# Fitting a minibinder to a helical copper-binding protein

A helical surface that mixes charged, small polar and hydrophobic side chains poses a chemical problem: a binder must cover the greasy patches while compensating polar groups for the water they lose. The target here, a four-helix bundle copper-binding protein, offered such a surface to a 94-residue minibinder. All structures and binding outcomes below were predicted by computation, and none was measured.

Target sequence: MQLREMLRTEQRPERALVAHTVRMLFDCAQACTACASACLSEERITALRKSIKNSLDCADLCEATARMLSQGGAYDVDLIRAQIRTCTEVCVRSAEECERRGRGPACVEAAHRCVESCQALLAELG

Starting binder sequence: DKEKKAIKRLKEIREAFKEAKEIMKEIKKTGLTPGEAAEVAREFDAFFRYIMRALFEIFDKVEGDAKINKEIVKASKEPTKFMDIDREFVDVKK

The starting binder met the target with its second and third helices. Each variant was made from the best design so far, and every swap was in the binder. Residues belong to the binder unless identified as the target's.

## 1. Arg42→Gln/Leu55→Ile/Ser76→Gly

In helix 2, Arg42 lay against target Phe26 and Leu55 against target Leu40. Ser76, in helix 3, touched target Leu40 and Ser41 and hydrogen-bonded to the leucine's backbone. In this variant, predicted recognition of the target was far poorer.

Gln42 kept its contact, but Ile55 and Gly76 disengaged and the binder shifted. Their lost hold around target Leu40 was a plausible cause.

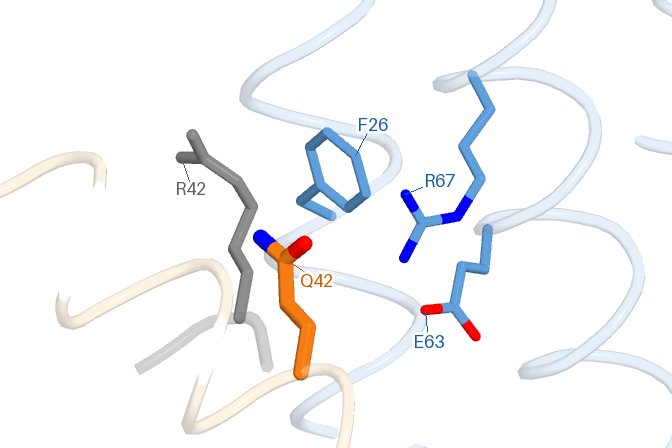
Arg42→Gln, with the old side chain gray, the new one orange, and target Phe26, Glu63 and Arg67 blue. Dashes in these pictures mark polar contacts in a single prediction; the discussion ignores those that don't recur across predictions.

## 2. Ala46→Val/Ile72→Asp/Arg87→Ile

Ala46 in helix 2 grazed target Glu63, Ile72 in helix 3 rested on target Ile45, and loop residue Arg87 brushed target Gln30 and Ala106. According to the model, these swaps likely diminished binding greatly.

Val46 made only glancing contacts, Asp72 and Ile87 made no lasting ones, and the binder moved. A carboxylate was probably a poor partner for the target's isoleucine.

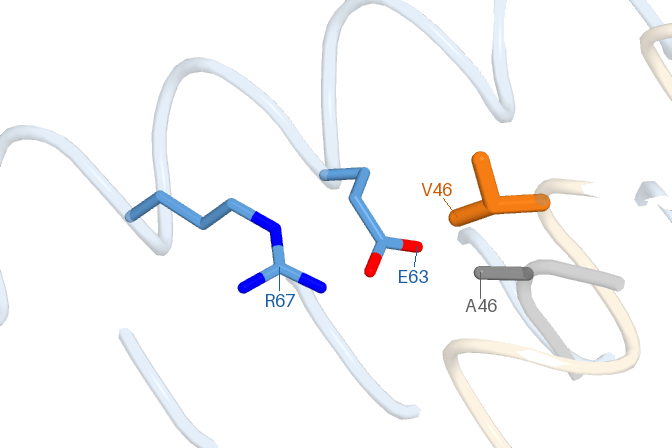
Ala46→Val beside target Glu63 and Arg67.

## 3. Pro79→Gly/Val90→Thr

Pro79 in helix 3 just reached target Ser37, while Val90 in helix 4 had no regular partner. In predicted binding, the pair was a step backward from the best design so far.

Neither new residue engaged the target, and Thr80 lost its hydrogen bond to the backbone of target Ser37. Replacing rigid proline with flexible glycine may have unsettled that neighboring threonine.

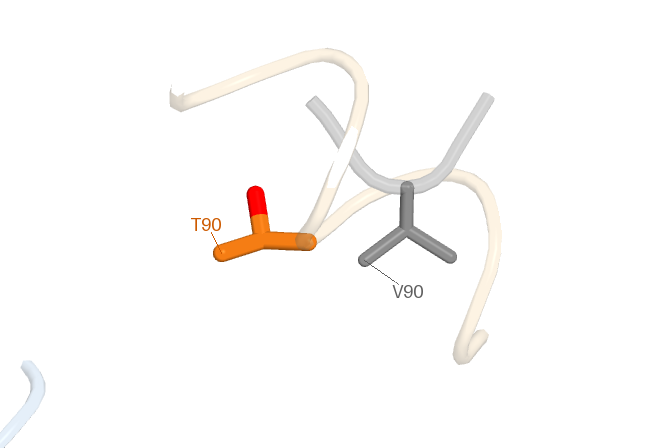
Val90→Thr, with no target residue near enough to show.

## 4. Arg49→Trp/Ser76→Trp/Thr80→His

Arg49 in helix 2 formed salt bridges with target Asp60 and Glu63 and a hydrogen bond with target Thr33. In helix 3, Ser76 hydrogen-bonded to target Leu40, and Thr80 to target Ser37. The swaps appeared to impair modelled binding severely.

Trp76 bonded to target Ser37, His80 retained packing without hydrogen bonds, and Trp49 hardly met the target. Depriving the target's acids of their arginine likely contributed.

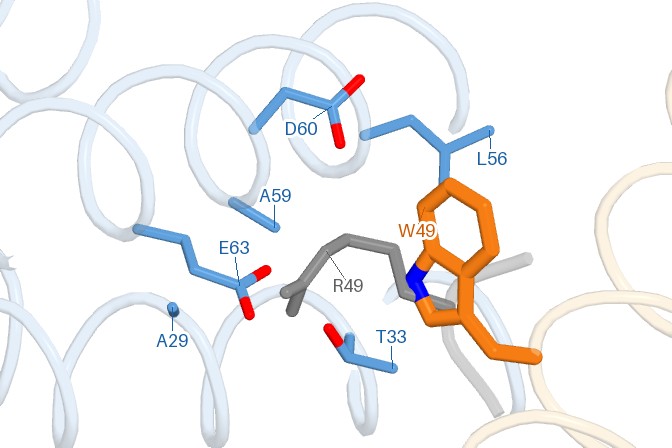
Arg49→Trp among target Thr33, Leu56, Asp60 and Glu63.

## 5. Ala46→Ser/Met52→Arg/Met83→Thr

Ala46 skimmed target Glu63. Met52 in helix 2 covered target Ser37 and Leu40, and Met83 in helix 3 covered target Thr33, Ala34 and Ser37. Computed binding with these swaps worsened sharply.

The binder adopted a different orientation, with Arg52 pairing with target Asp60 and Glu63, Ser46 free and Thr83 scarcely engaged. The new charge may have favored the acidic patch over the neutral surface that methionine had occupied.

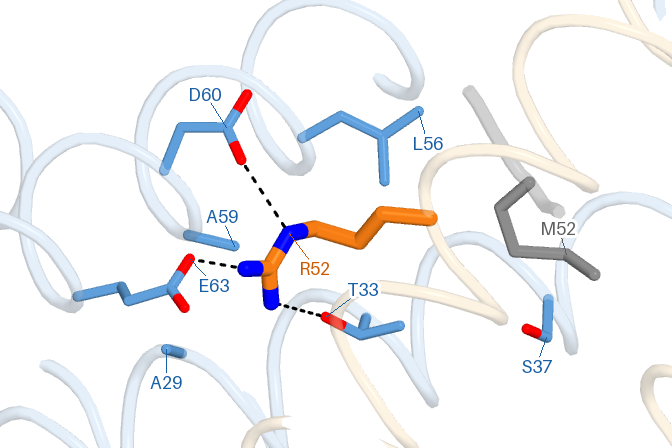
Met52→Arg with target Thr33, Ser37, Leu56, Asp60 and Glu63.

## 6. Arg42→His/Asp60→Glu/Ile72→Ala

Arg42 touched target Phe26, Asp60 in helix 2 formed a salt bridge with target Arg49, and Ile72 met target Ile45. The combination seemed to diminish predicted affinity greatly.

His42 stayed on the phenylalanine, but Glu60 lost the salt bridge and Ala72 fell out of contact. Preserving charge was apparently insufficient when the side chain grew longer.

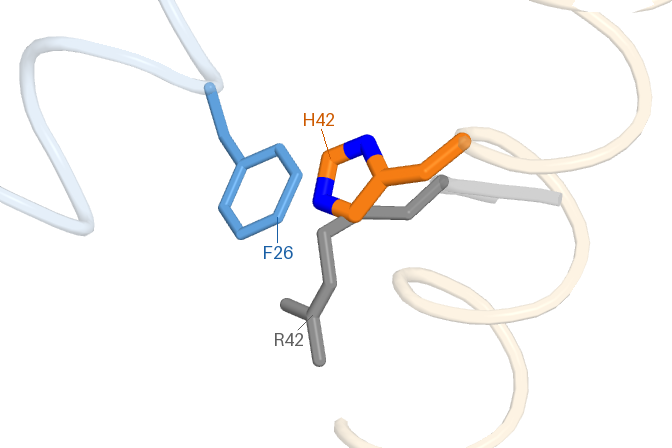
Arg42→His against target Phe26.

## 7. Lys5→Ala/Met52→Val/Val73→Asn

Lys5 in helix 1 had no stable target contact. Met52 lay on target Ser37 and Leu40, and Val73 in helix 3 on target Ser41, Glu42 and Ile45. In this variant, predicted recognition was better, and it became the best design so far.

Val52 nestled against target Thr33, Ala36, Ser37 and Leu56, while Asn73 hydrogen-bonded to the backbone of target Leu40 and Glu42. Ala5 remained unengaged. Compact valine may have fitted more snugly, and an amide can satisfy backbone groups exposed where a helix ends, but neither swap was tested alone.

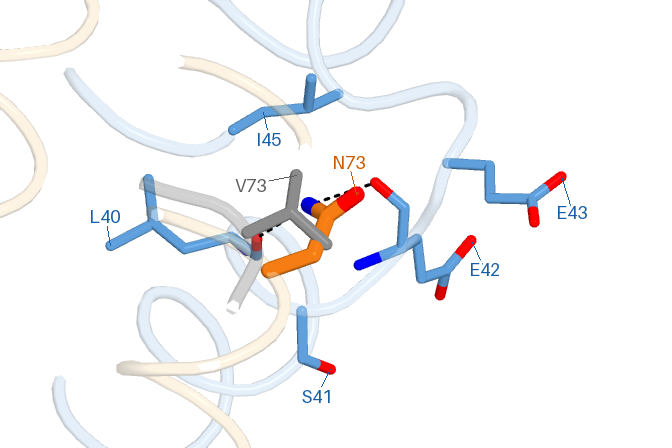
Val73→Asn near target Leu40, Ser41, Glu42 and Ile45.

## 8. Ile72→Met/Asp86→Tyr

Ile72 now leaned on target Leu40, whereas Asp86, at the end of helix 3, had no steady partner. The model indicated that the pair likely diminished binding substantially.

Tyr86 reached target Gln30, but Met72 lost contact and Asn73 lost its bond to target Leu40. Branched isoleucine may have braced this region better than flexible methionine.

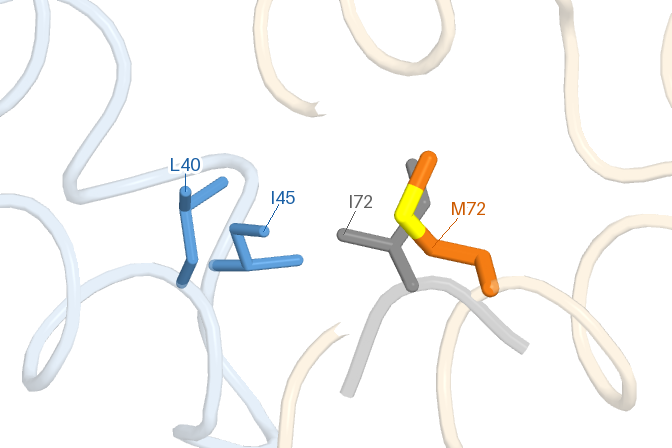
Ile72→Met with target Leu40 and Ile45.

## 9. Arg42→His/Arg53→Glu/Met83→Leu

Arg42 met target Phe26, and Met83 met target Thr33 and Ala34. Arg53 in helix 2 bridged target Asp57 and Asp60 and bonded to the backbone of target Leu56. In predicted binding, this was a long step backward.

The binder could not be placed reliably, so its new contacts were unknown. Repulsion between Glu53 and the target's aspartates was a reasonable suspicion.

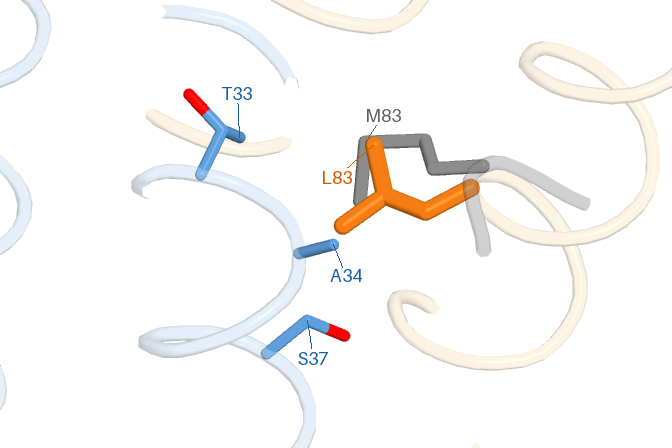
Met83→Leu with target Thr33, Ala34 and Ser37.

## 10. Asp60→Phe/Glu88→Arg

Asp60 paired with target Arg49, and Glu88 in helix 4 grazed target Ala106. The swaps appeared to impair computed binding.

Phe60 lay against the target's arginine, while Arg88 found no lasting partner. Aromatic packing probably did not repay the lost salt bridge.

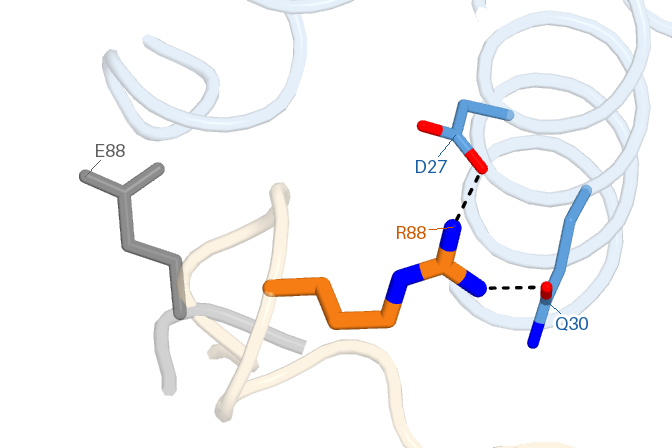
Glu88→Arg near target Asp27 and Gln30, with the old binder overlaid on the new pose.

## 11. Asp45→Tyr/Leu55→His

Within helix 2, Asp45 contacted target Gln30, and Leu55 now only brushed target Leu40. Predicted binding with this pair improved, and both swaps were carried forward.

Tyr45 spanned target Gln30 and Thr33, while His55 remained marginal. Elsewhere, Glu43 regained a salt bridge with target Arg67 that had lapsed in variant 7, and Arg87 reached target Ala31, although Glu63 lost its bridge to target Arg49. The ring's broader coverage was a plausible benefit, though inseparable from any effect of histidine.

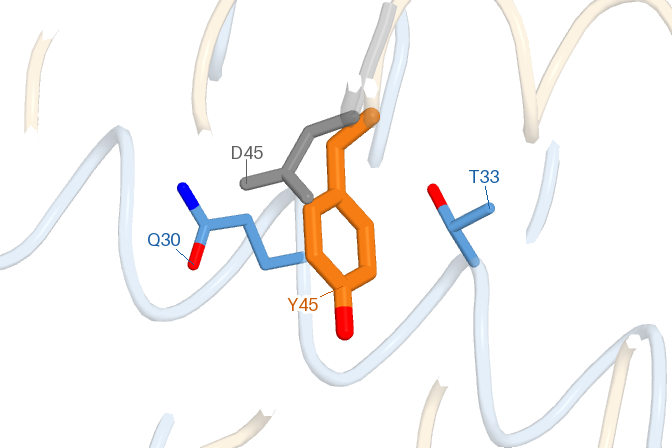
Asp45→Tyr beside target Gln30 and Thr33.

## 12. Met24→Leu/Arg42→Gln/Thr80→Ser

Met24 in helix 1 was outside the interface, and Arg42 touched target Phe26. Thr80 both packed against and hydrogen-bonded to target Ser37 and Ala38. These swaps seemed to diminish expected affinity sharply.

Leu24 and Gln42 behaved like their predecessors, but Ser80 kept only a hydrogen bond to target Ser37. Threonine's methyl group may have supplied packing while orienting the hydroxyl.

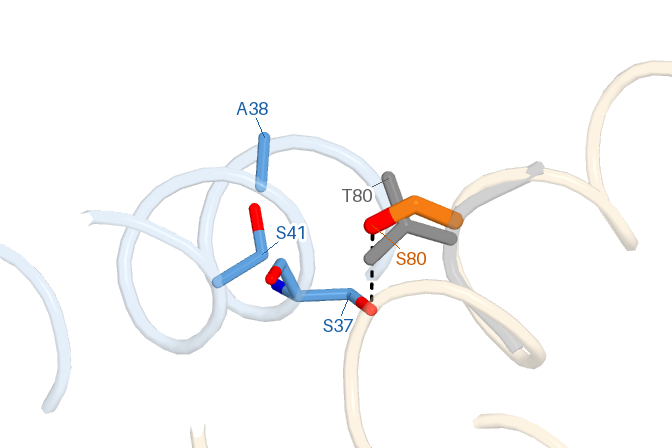
Thr80→Ser with target Ser37, Ala38 and Ser41.

## 13. Asp60→Glu/Ser76→Gly

Asp60 bridged to target Arg49, and Ser76 sat against target Leu40 and Ser41. In this variant, modelled recognition was much poorer.

Glu60 again failed to keep the bridge. The backbone of Gly76 bonded to target Ser37, but Thr80 lost packing and a hydrogen bond there. Disruption on either helix could have explained the decline.

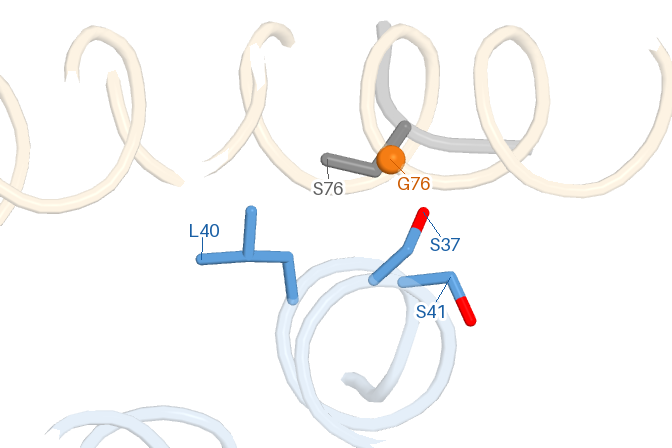
Ser76→Gly near target Ser37, Leu40 and Ser41.

## 14. Ala37→Gly/Thr80→Ser/Arg87→Ile

Ala37 in helix 2 had no persistent contact, Thr80 held target Ser37 and Ala38, and Arg87 lay on target Ala31. By the model's account, the swaps likely diminished binding greatly.

Ser80 only grazed target Ser37, and neither Gly37 nor Ile87 engaged. Loss of threonine was again suspect, although glycine might also have destabilized helix 2.

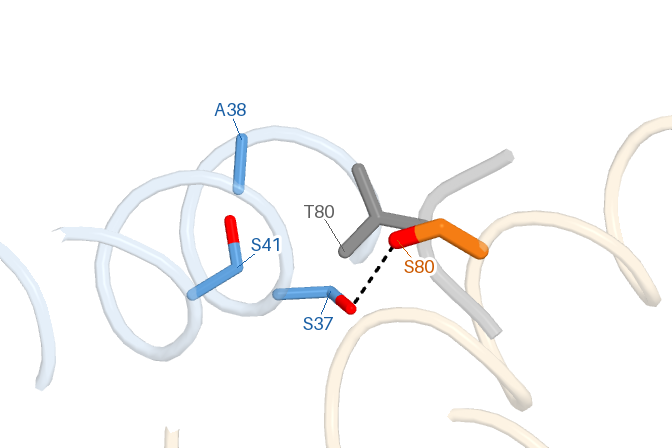
Thr80→Ser beside target Ser37, Ala38 and Ser41.

## 15. Gly64→Leu/Thr80→Ser

Gly64 occupied a loop with no steady target contact, while Thr80 bonded to target Ser37 and Ala38. In computed binding, the pair fell far behind the best design so far.

Neither replacement held the target, and the binder shifted, costing Asn69, Ile72 and Asn73 contacts. Every variant containing Ser80 had fared badly, which implicated that swap without isolating it.

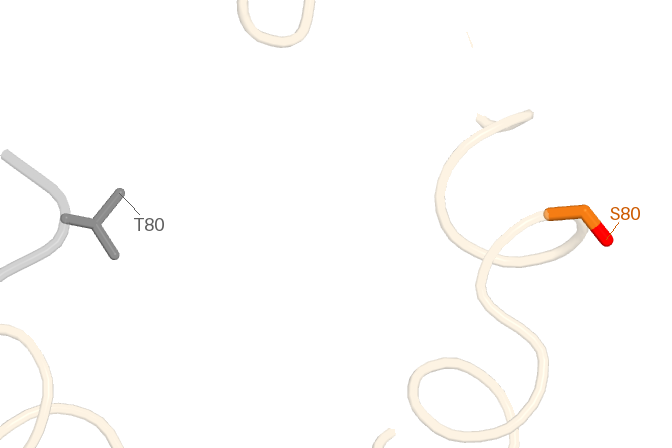
Thr80→Ser, with the old binder overlaid on the new pose and no target residue near enough to show.

## 16. Tyr45→Leu/Asn69→Tyr/Ser76→Ala

Tyr45 covered target Gln30 and Thr33, Asn69 in helix 3 touched target Ile45, and Ser76 met target Leu40 and Ser41. The combination appeared to impair predicted binding.

Ala76 preserved the serine's packing, and Tyr69 extended to target Thr46. Leu45, however, traded target Thr33 for target Ala29, and Arg49 lost its hydrogen bond to that threonine. Poorer coverage there may have outweighed the gains.

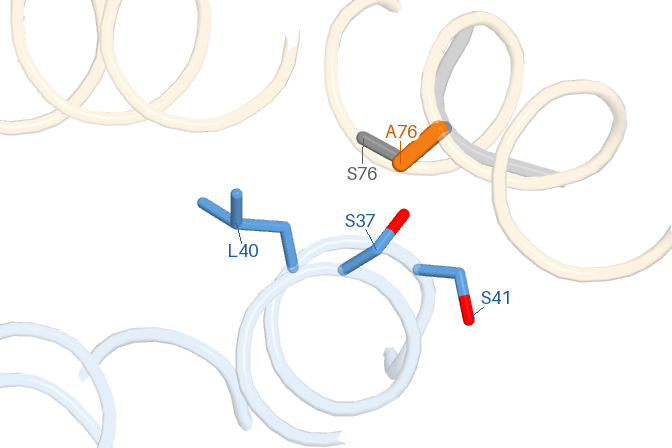
Ser76→Ala with target Ser37, Leu40 and Ser41.

## 17. Arg49→Glu/Arg53→Leu

Together, these arginines formed salt bridges across target Asp57, Asp60 and Glu63. Replacing them seemed to diminish modelled affinity drastically.

The binder relocated, with Glu49 pairing with target Arg23 and Leu53 touching target Ala16. The acidic patch had presumably lost its attraction and begun to repel the binder.

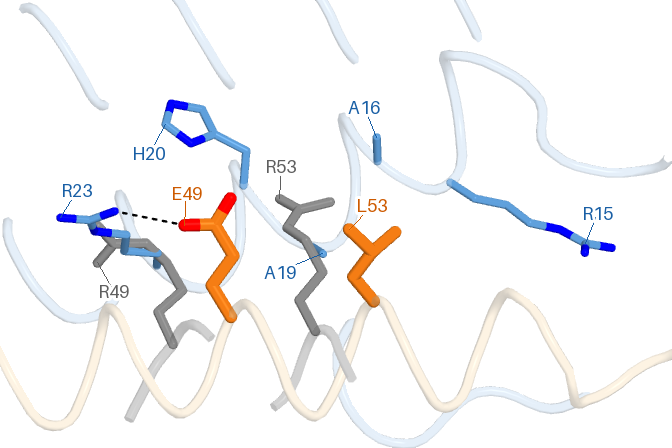
Arg49→Glu/Arg53→Leu near target Ala16, Ala19, His20 and Arg23, with the old binder overlaid on the new pose.

## 18. Thr80→Tyr/Phe89→Trp/Val90→Ile

Thr80 bonded to target Ser37 and Ala38. In helix 4, Phe89 now touched target Asp27, and Val90 touched target Ala106. In this variant, predicted recognition was poorer.

Tyr80 covered target Ala34, Ser37 and Ala38 without hydrogen bonds, while Trp89 and Ile90 lost contact. Added bulk apparently could not replace the fit of the smaller residues.

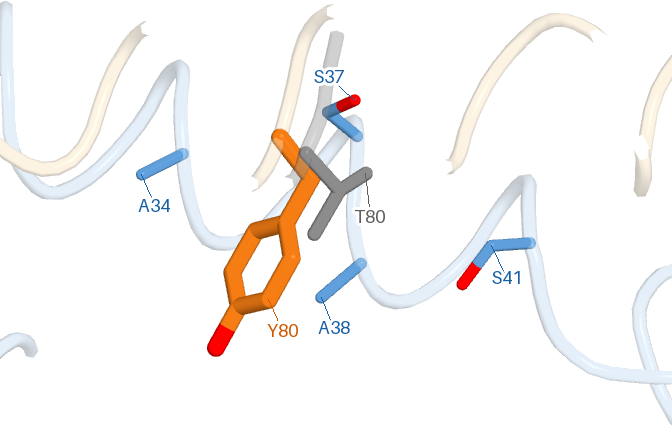
Thr80→Tyr with target Ala34, Ser37, Ala38 and Ser41.

## The resulting design

The best design overall was variant 11, which differed from the start by Lys5→Ala/Asp45→Tyr/Met52→Val/Leu55→His/Val73→Asn. Its interface was predicted with confidence.

Final binder sequence: DKEKAAIKRLKEIREAFKEAKEIMKEIKKTGLTPGEAAEVAREFYAFFRYIVRAHFEIFDKVEGDAKINKEINKASKEPTKFMDIDREFVDVKK

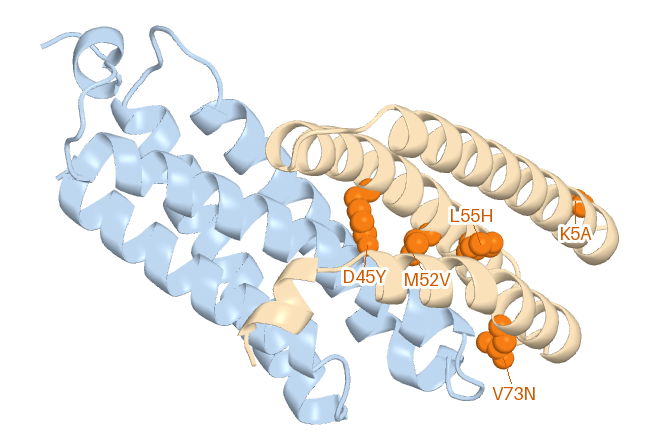
The final complex, with the target pale blue, the binder pale orange and the changed side chains as orange spheres.

## What this target wants from a binder

Because swaps always came in groups, preferences at single positions remained inferences. On helix 2, the predictions favored complementary charge: Arg49 and Arg53 facing target Asp57, Asp60 and Glu63, and the binder's short Asp60 facing target Arg49. Around these, they favored aromatic Tyr45 over target Gln30 and Thr33, and compact Val52 against target Ala36, Ser37 and Leu56. Phe56 and Phe59 covered a patch including target Leu40, Ile45 and Ile52, but were never varied.

On helix 3, the predictions favored small hydrogen-bonding residues, with Asn73 at the backbone of target Leu40 and Glu42, and Thr80 at target Ser37 and Ala38. Branched Ile72, small Ser76 and flexible Met83 supplied the surrounding packing.

The predictions argued against removing the central arginines, putting charge at positions 52 or 72, and introducing glycine into the contacting helices. Even conservative swaps, notably Thr80→Ser and Asp60→Glu, repeatedly accompanied large predicted losses, suggesting that side-chain length and branching mattered alongside chemical class.